Reshaping a minibinder against a GyrI-like protein from Enterococcus

Our target is an Enterococcus GyrI-like small molecule binding domain-containing protein: MKIYTIQRRDFLTYTDSQGFIIPKRDPEYSIFTDDEEGENCLWALEWMKRQFIKRLDIPLDRDLIWVWPDIYAYLSEKSDIDFSRHALFTFEVPAAHYKKMILWSNFISWHEVLNRLWEGATDVGERYEEIFQLKRHEKPGTIQGITTRLHKDWIKRVT

We start from this 65-residue, three-helix minibinder: MEYKNMSYKELSKEARRLLKEARKANPEERKKILKEAYRAAKAALSYYPDTVINAMYHTIKKLLR

The two are predicted to dock like this:
């Protein structure tokens, strides 16, 4: 099953002894803020991490890798990525792993939560429910995933 | 503003600052500020498509349309 992610070009270089990628985020890419809206967005990210642990029963022992079945629907139609530092990684993931080791969610609903928090909303609990209400016919263009495990040998293309 | 010389962190902070400024602005100035916030957010996303910044970029696009 194909999934996509945008990462630093050295993304495949660092793996554990079993060949699973260990993502290393540059501290420069961390977002820090002293304002309330930024803190609320960080809380939403922590909530998503808690959902990963709770829903998959997998410890969060390394940084999350964000993945998409259709990354071009996630990126704006005319977004240009600076490929001097980053690449588009295409993986072919075993079906069992796709189902059991990736937490799938609706990124439109996720963005609506972040947008409301960014606008100063303080209660988004009920709105979080839509994030994981995936229908059997949900289009790939509305789906995002998070995982701690991608195997380097599942790589199909680096663009 | 010359965004090509700014880091991802600097661009992300600038986009956030401009979006907050746009909320406070009168309607005439708001669109001008939002266009600049759009440029900063797009420049940040060219380094890395962080979910928080991408959500902000999407919000700015909606407000400009």

The site includes a target helix bearing His111, Leu114, Asn115, Trp118 and Glu119, the hydrophobic Ile31 and Phe32, and a charged stretch from Glu77 to Arg85. Every structure and binding effect we discuss is computed, not measured. Each step changes the reference, our best design so far.

1. We begin with Val52Pro and Ala55Ser in the binder's third helix. Val52 rests against target Ile31, Cys41 and Leu45, and Ala55 against His111 and Leu114. Versus the reference, predicted binding is far weaker. No reliable pose emerges, and we keep the starting design. The pair may disturb a close hydrophobic fit, though we cannot blame either change alone.

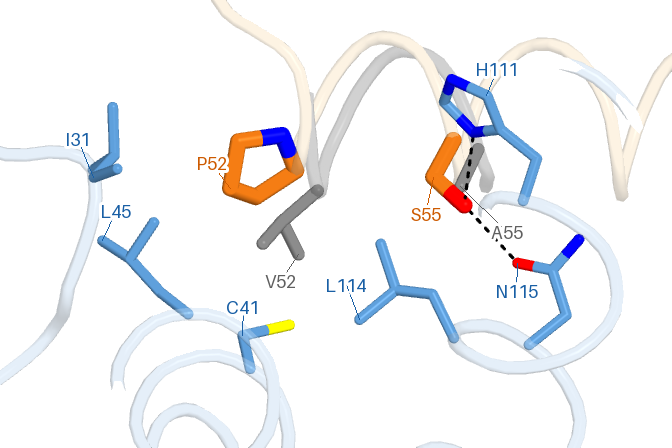
Val52Pro and Ala55Ser near target Ile31 and Leu114, with old side chains gray, new ones orange and target residues blue. Dashes in these pictures mark polar contacts in a single prediction; the discussion ignores those that don't recur across predictions.

2. Next come Lys9Gln in the first helix and Ser46Pro in the second. Lys9 touches target Phe32, while Ser46 shares a backbone hydrogen bond with target Asp82. After these changes, the binder is predicted to bind much more loosely. Its placement is uncertain. Proline lacks an amide hydrogen and may disrupt the local backbone.

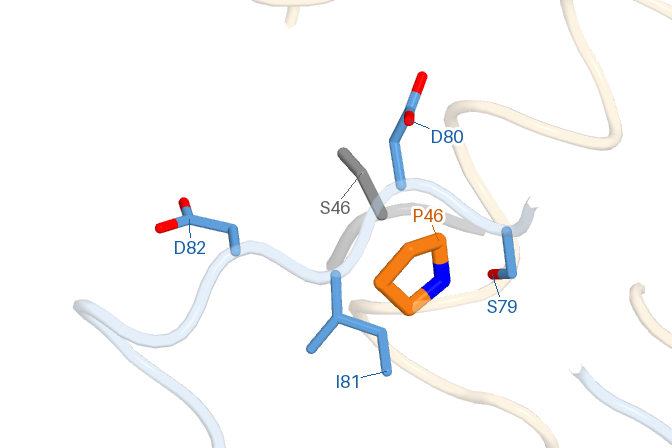
Ser46Pro beside target Ile81 and Asp82.

3. Lys42Gln and Tyr47Thr both alter the second helix. Lys42 has no steady partner, but Tyr47 lies against target Tyr29 and its backbone bonds to His86. If we apply them, binding is expected to go down. There is no dependable pose, and losing the aromatic contact is a plausible cause.

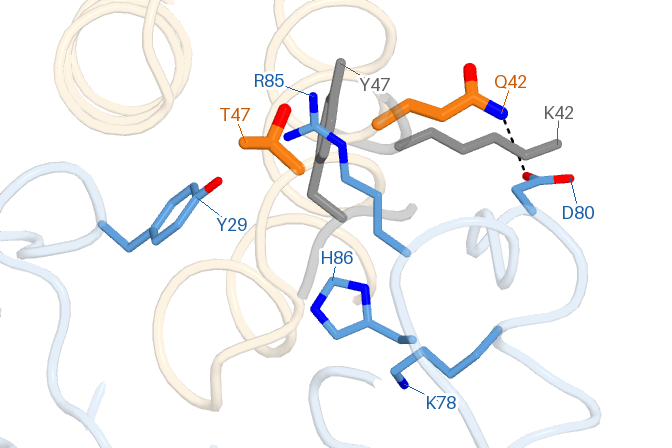
Tyr47Thr and Lys42Gln with target Tyr29, Asp80 and His86.

4. Now take His58Phe and Thr59His in the third helix. His58 grazes target His111, and Thr59 hydrogen-bonds to Asn115. For this variant, predicted association is favored over the reference, so both changes carry forward. Phe58 meets target Leu75 and Ser76, while His59 stays against Asn115 and bonds to Glu119. Binder Lys42 and Lys61 also gain salt bridges to Asp80 and Glu77. Added nonpolar packing and polar pairing may both contribute.

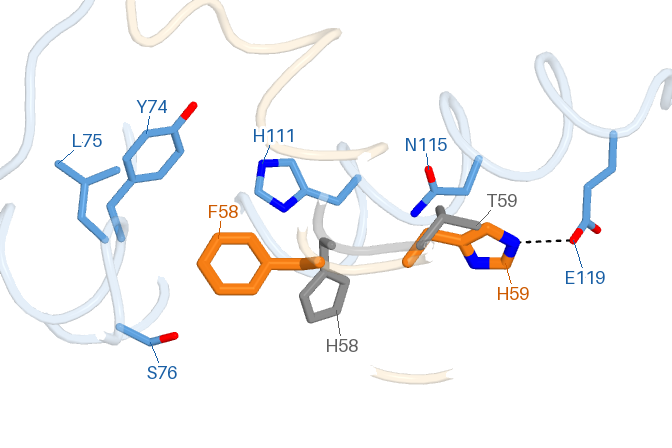
His58Phe and Thr59His with target Leu75, Ser76, Asn115 and Glu119.

5. We try Lys13Phe and Tyr57His. In the first helix, Lys13 touches target Phe32 and pairs with Asp34; in the third, Tyr57 hydrogen-bonds to Glu77. Against the target, this variant is predicted to perform worse than the reference. Phe13 still reaches Phe32 but cannot form the salt bridge, and His57 finds no lasting partner. The lost polar links probably matter.

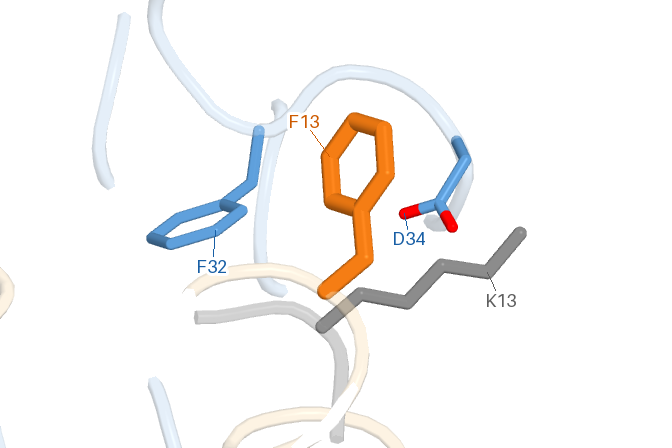
Lys13Phe beside target Phe32 and Asp34.

6. This step combines Ser46Arg with Met56Asn. Ser46 makes the backbone bond to target Asp82, and Met56, in the third helix, leans on Trp118. Compared with the reference, modelled binding is much weaker. No trustworthy arrangement appears. Short, polar asparagine may cover tryptophan poorly, though the bulky arginine could also interfere.

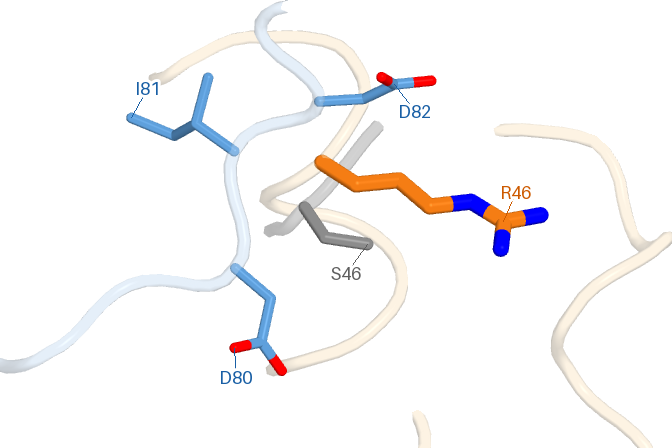
Ser46Arg beside target Asp80, Ile81 and Asp82.

7. Consider the neighbors Asn54His and Ala55Tyr. Asn54 hydrogen-bonds to target Tyr74; Ala55 sits against His111 and Leu114, its backbone bonded to Asn115. With both changes, the binder is expected to hold far more loosely. We have no reliable contacts to inspect, but tyrosine may overfill the space that alanine's methyl group occupies.

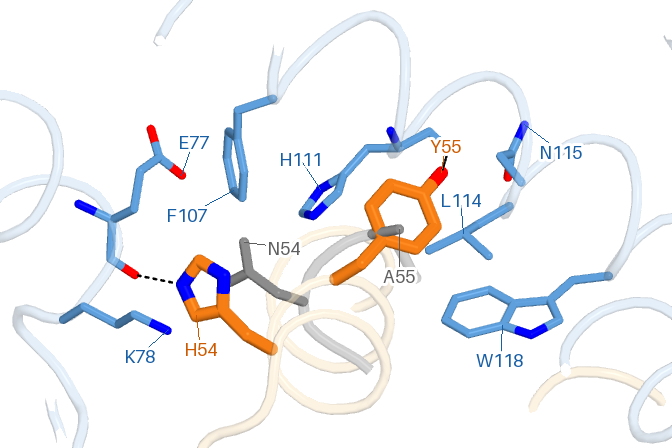
Ala55Tyr and Asn54His with target His111, Leu114 and Asn115.

8. Next are Lys20Glu and Val52Met. Lys20, in the first helix, forms salt bridges with target Asp35 and Glu37, and Val52 nestles among target Ile31, Cys41, Leu45, Leu114 and Trp118. If we make these changes, predicted binding falls. Glu20 puts a negative charge near Glu37, and Met52 keeps the hydrophobic neighbors except Trp118. Repulsion and altered packing could each be responsible.

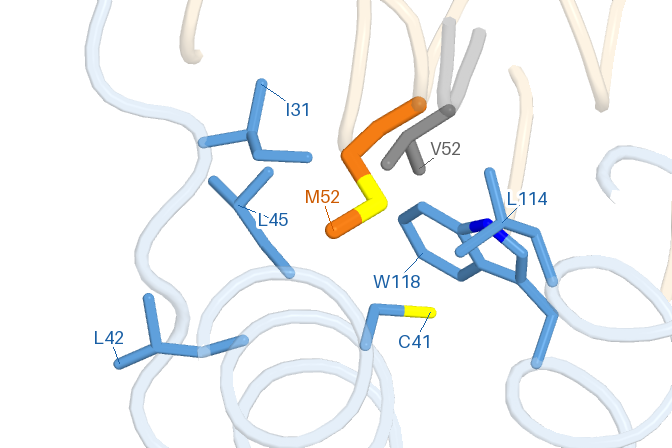
Val52Met among target Ile31, Cys41, Leu45, Leu114 and Trp118.

9. We turn to Tyr38Trp and Ala55Ile. Tyr38, in the second helix, only brushes target Glu77, while Ala55 adjoins His111 and Leu114. For this binder, computed association is strongly disfavored relative to the reference. Its pose is unresolved. Branched isoleucine may crowd the target helix, although the tryptophan's effect is unknown.

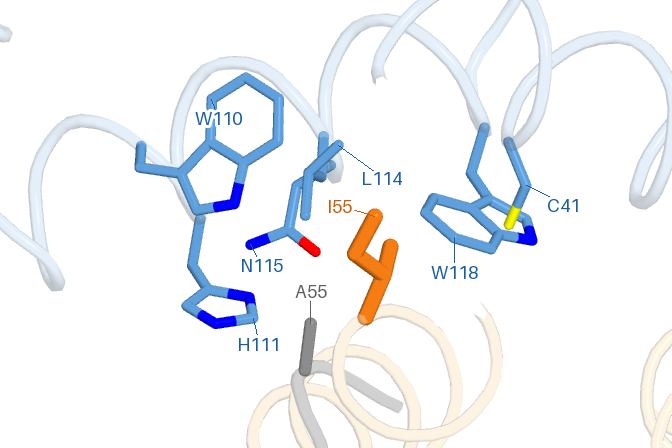
Ala55Ile near target His111, Leu114 and Asn115.

10. Here we make Leu45Glu in the binder's second helix and Lys61Leu in its third. Binder Leu45 hardly reaches target Ile81, whereas Lys61 pairs with Glu77. In the prediction, this variant fares worse than the reference. Glu45 gains a salt bridge to target Lys78, but the Glu77 bridge and binder Ser46's backbone bond to Asp82 disappear. The new pairing apparently does not repay those losses.

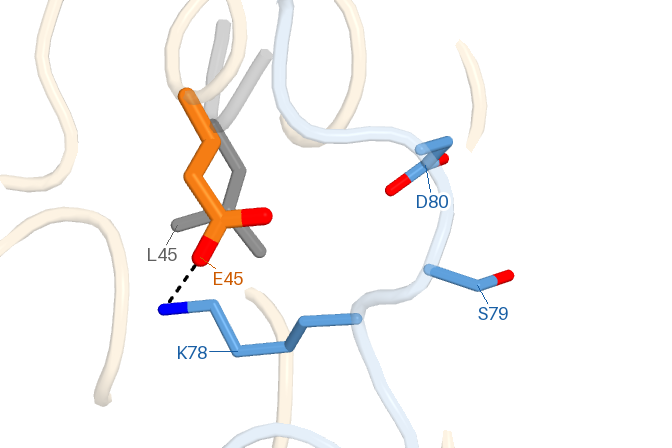
Binder Leu45Glu beside target Lys78, Ser79 and Asp80.

11. Val52Pro now comes with His59Glu. Val52 occupies the hydrophobic patch around target Ile31, and His59 touches Asn115 and bonds to Glu119. Set against the reference, predicted binding is far weaker. No convincing pose forms. Glu59 might be repelled by Glu119, but we cannot separate that from the proline's effect.

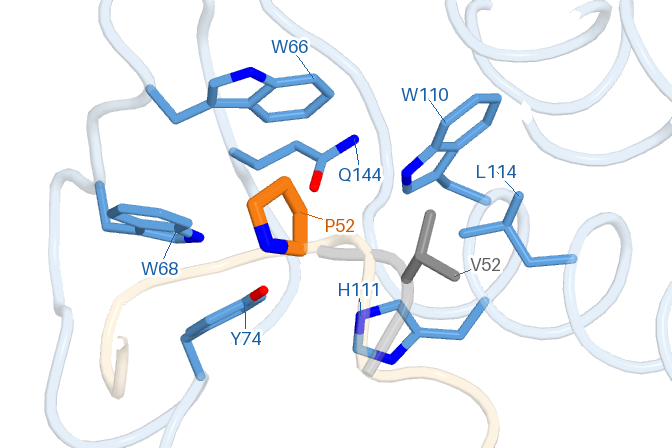
Val52Pro laid onto the earlier design's pose, near target Trp66, Trp110 and Leu114.

12. We pair Ala55Leu with Lys61Arg. Ala55 fits against target His111 and Leu114, and Lys61 bridges to Glu77. After these changes, the binder is predicted to bind much less tightly. It cannot be placed with confidence. Since arginine preserves the charge, crowding at position 55 seems the likelier explanation.

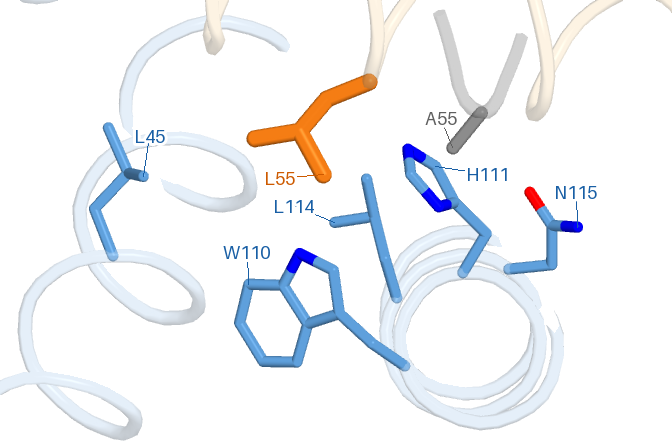
Ala55Leu near target Trp110, His111 and Leu114.

13. Take Pro49Ile together with Val52Pro. Pro49, in the loop before the third helix, touches target Ile6, while Val52 fills the patch around Ile31. If we apply both, binding is expected to go up, and this becomes the reference. The pose shifts: Ile49 reaches target Ile6, Phe83 and His86, and Pro52 settles against target Leu42 and Leu45. Binder Tyr38 gains a hydrogen bond to Asp80, while Lys13 and Lys20 lose their bridges to Asp34 and Glu37. Proline at 52 evidently depends on context; perhaps removing Pro49 lets the loop accommodate it.

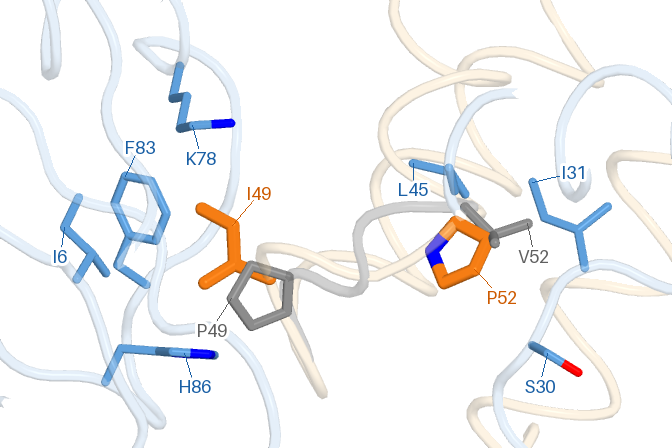
Val52Pro and Pro49Ile with target Ile6, Leu45, Phe83 and His86, the old binder laid onto the new pose.

14. Now come Ile49Ala and Lys62Gln. Ile49 contacts target Ile6, Phe83 and His86; Lys62, in the third helix, touches Asn115 and pairs with Glu119. For this variant, modelled association is disfavored relative to the reference. Ala49 contacts Ile81 and His86 but misses Ile6 and Phe83, and Gln62 bonds to Asn115 without the salt bridge. Reduced hydrophobic reach and the lost charge may both cost something.

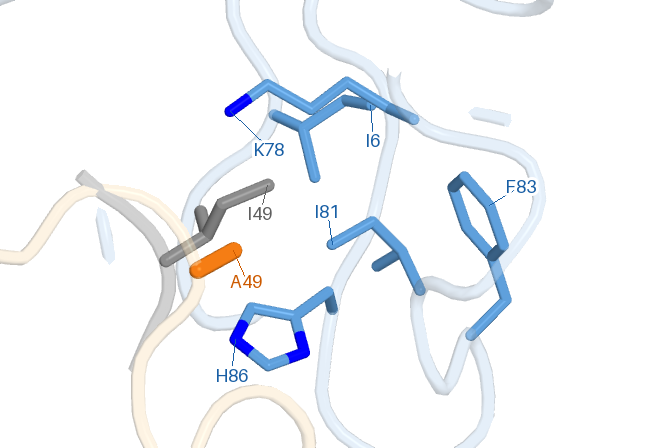
Ile49Ala with target Ile6, Ile81, Phe83 and His86.

15. We try Tyr57Lys and His59Thr. Tyr57 now bonds to target Asp80 and rests on Ile81, while His59 bonds to Asn115 and lies against Trp118 and Glu119. This variant is predicted to perform far worse than the reference. No pose is dependable. Threonine served at 59 in the starting design, so the trouble may lie in the shifted setting or in losing Tyr57.

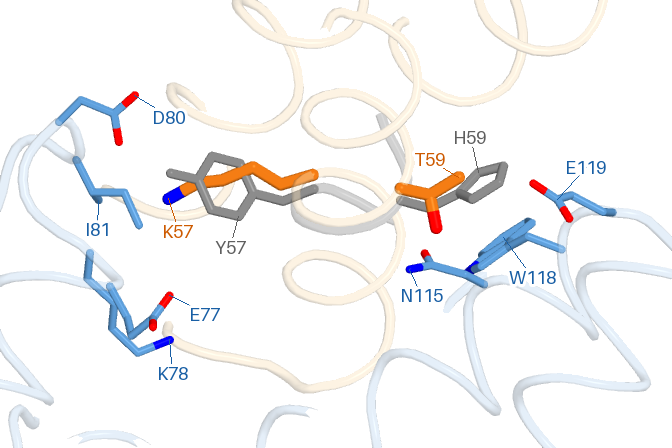
His59Thr and Tyr57Lys laid onto the earlier design's pose, with target Asp80, Ile81, Asn115 and Trp118.

16. This step brings Ser46Gln and His59Lys. Ser46 touches target Asp82 and hydrogen-bonds to Arg85; His59 meets Asn115, Trp118 and Glu119. Versus the reference, predicted binding is about equivalent, and the reference stays. Gln46 keeps only Asp82, while Lys59 touches Asn115 and forms a salt bridge with Glu119. New charge pairs, here and on the first helix, may offset the lost hydrogen bonds and packing.

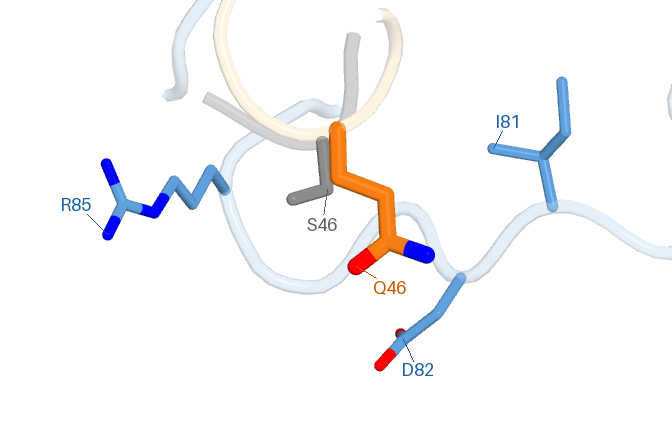
Ser46Gln beside target Asp82 and Arg85.

17. Consider Thr51Ser and Met56Leu. Thr51, in the loop, just skims target Tyr29, and Met56 lies on Trp118. After these changes, the binder is predicted to bind more tightly, and we keep both. Ser51 has no stable contact, while Leu56 touches Ile31 as well as Trp118. Binder Ile49 adds contact with Ile81 and a backbone bond to Lys78. Leucine may span the hydrophobic surfaces better, though serine could help the loop settle.

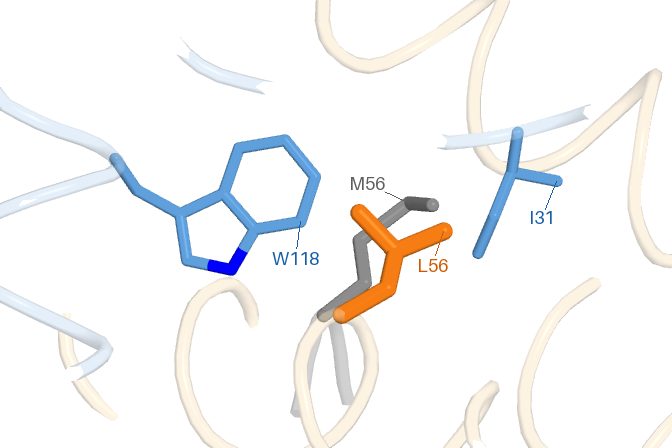
Met56Leu with target Ile31 and Trp118.

The best design overall comes from step 17 and carries Pro49Ile, Thr51Ser, Val52Pro, Met56Leu, His58Phe and Thr59His. It has a confidently modelled interface and is predicted to bind far better than the start: MEYKNMSYKELSKEARRLLKEARKANPEERKKILKEAYRAAKAALSYYIDSPINALYFHIKKLLR

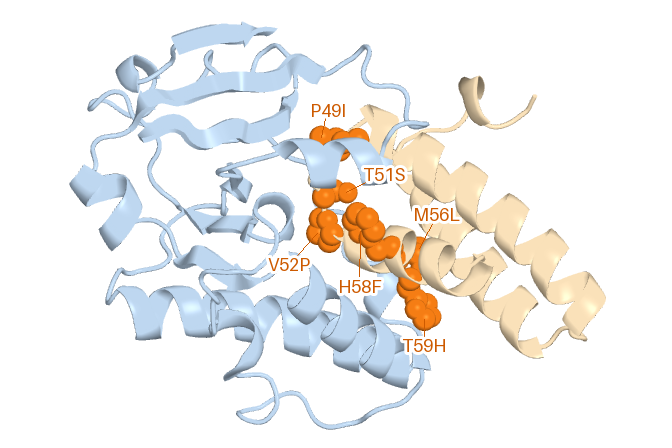
The final complex, with the target pale blue, the binder pale orange and side chains that differ from the start as orange spheres.

So what does this target want? The predictions favor a hydrophobic center on the binder's loop and third helix: isoleucine at 49 reaching target Ile6 and Phe83, leucine at 56 spanning Ile31 and Trp118, and phenylalanine at 58, which ends up against Tyr74, Phe107 and His111. They favor keeping the small Ala55, and accept proline at 52 only in designs that also have Pro49 replaced.

Around that center, they favor Tyr57 against target Ile81, histidine or possibly lysine at 59 near Asn115 and Glu119, and positive side chains facing acidic ones, as binder Lys61 and Lys62 face Glu77 and Glu119. They argue against bulk at 55, a short polar residue at 56, proline at 46, trimming 47 or 49, and negative charge at 20 or 59. Because the changes always come in pairs, each single-position preference remains an inference.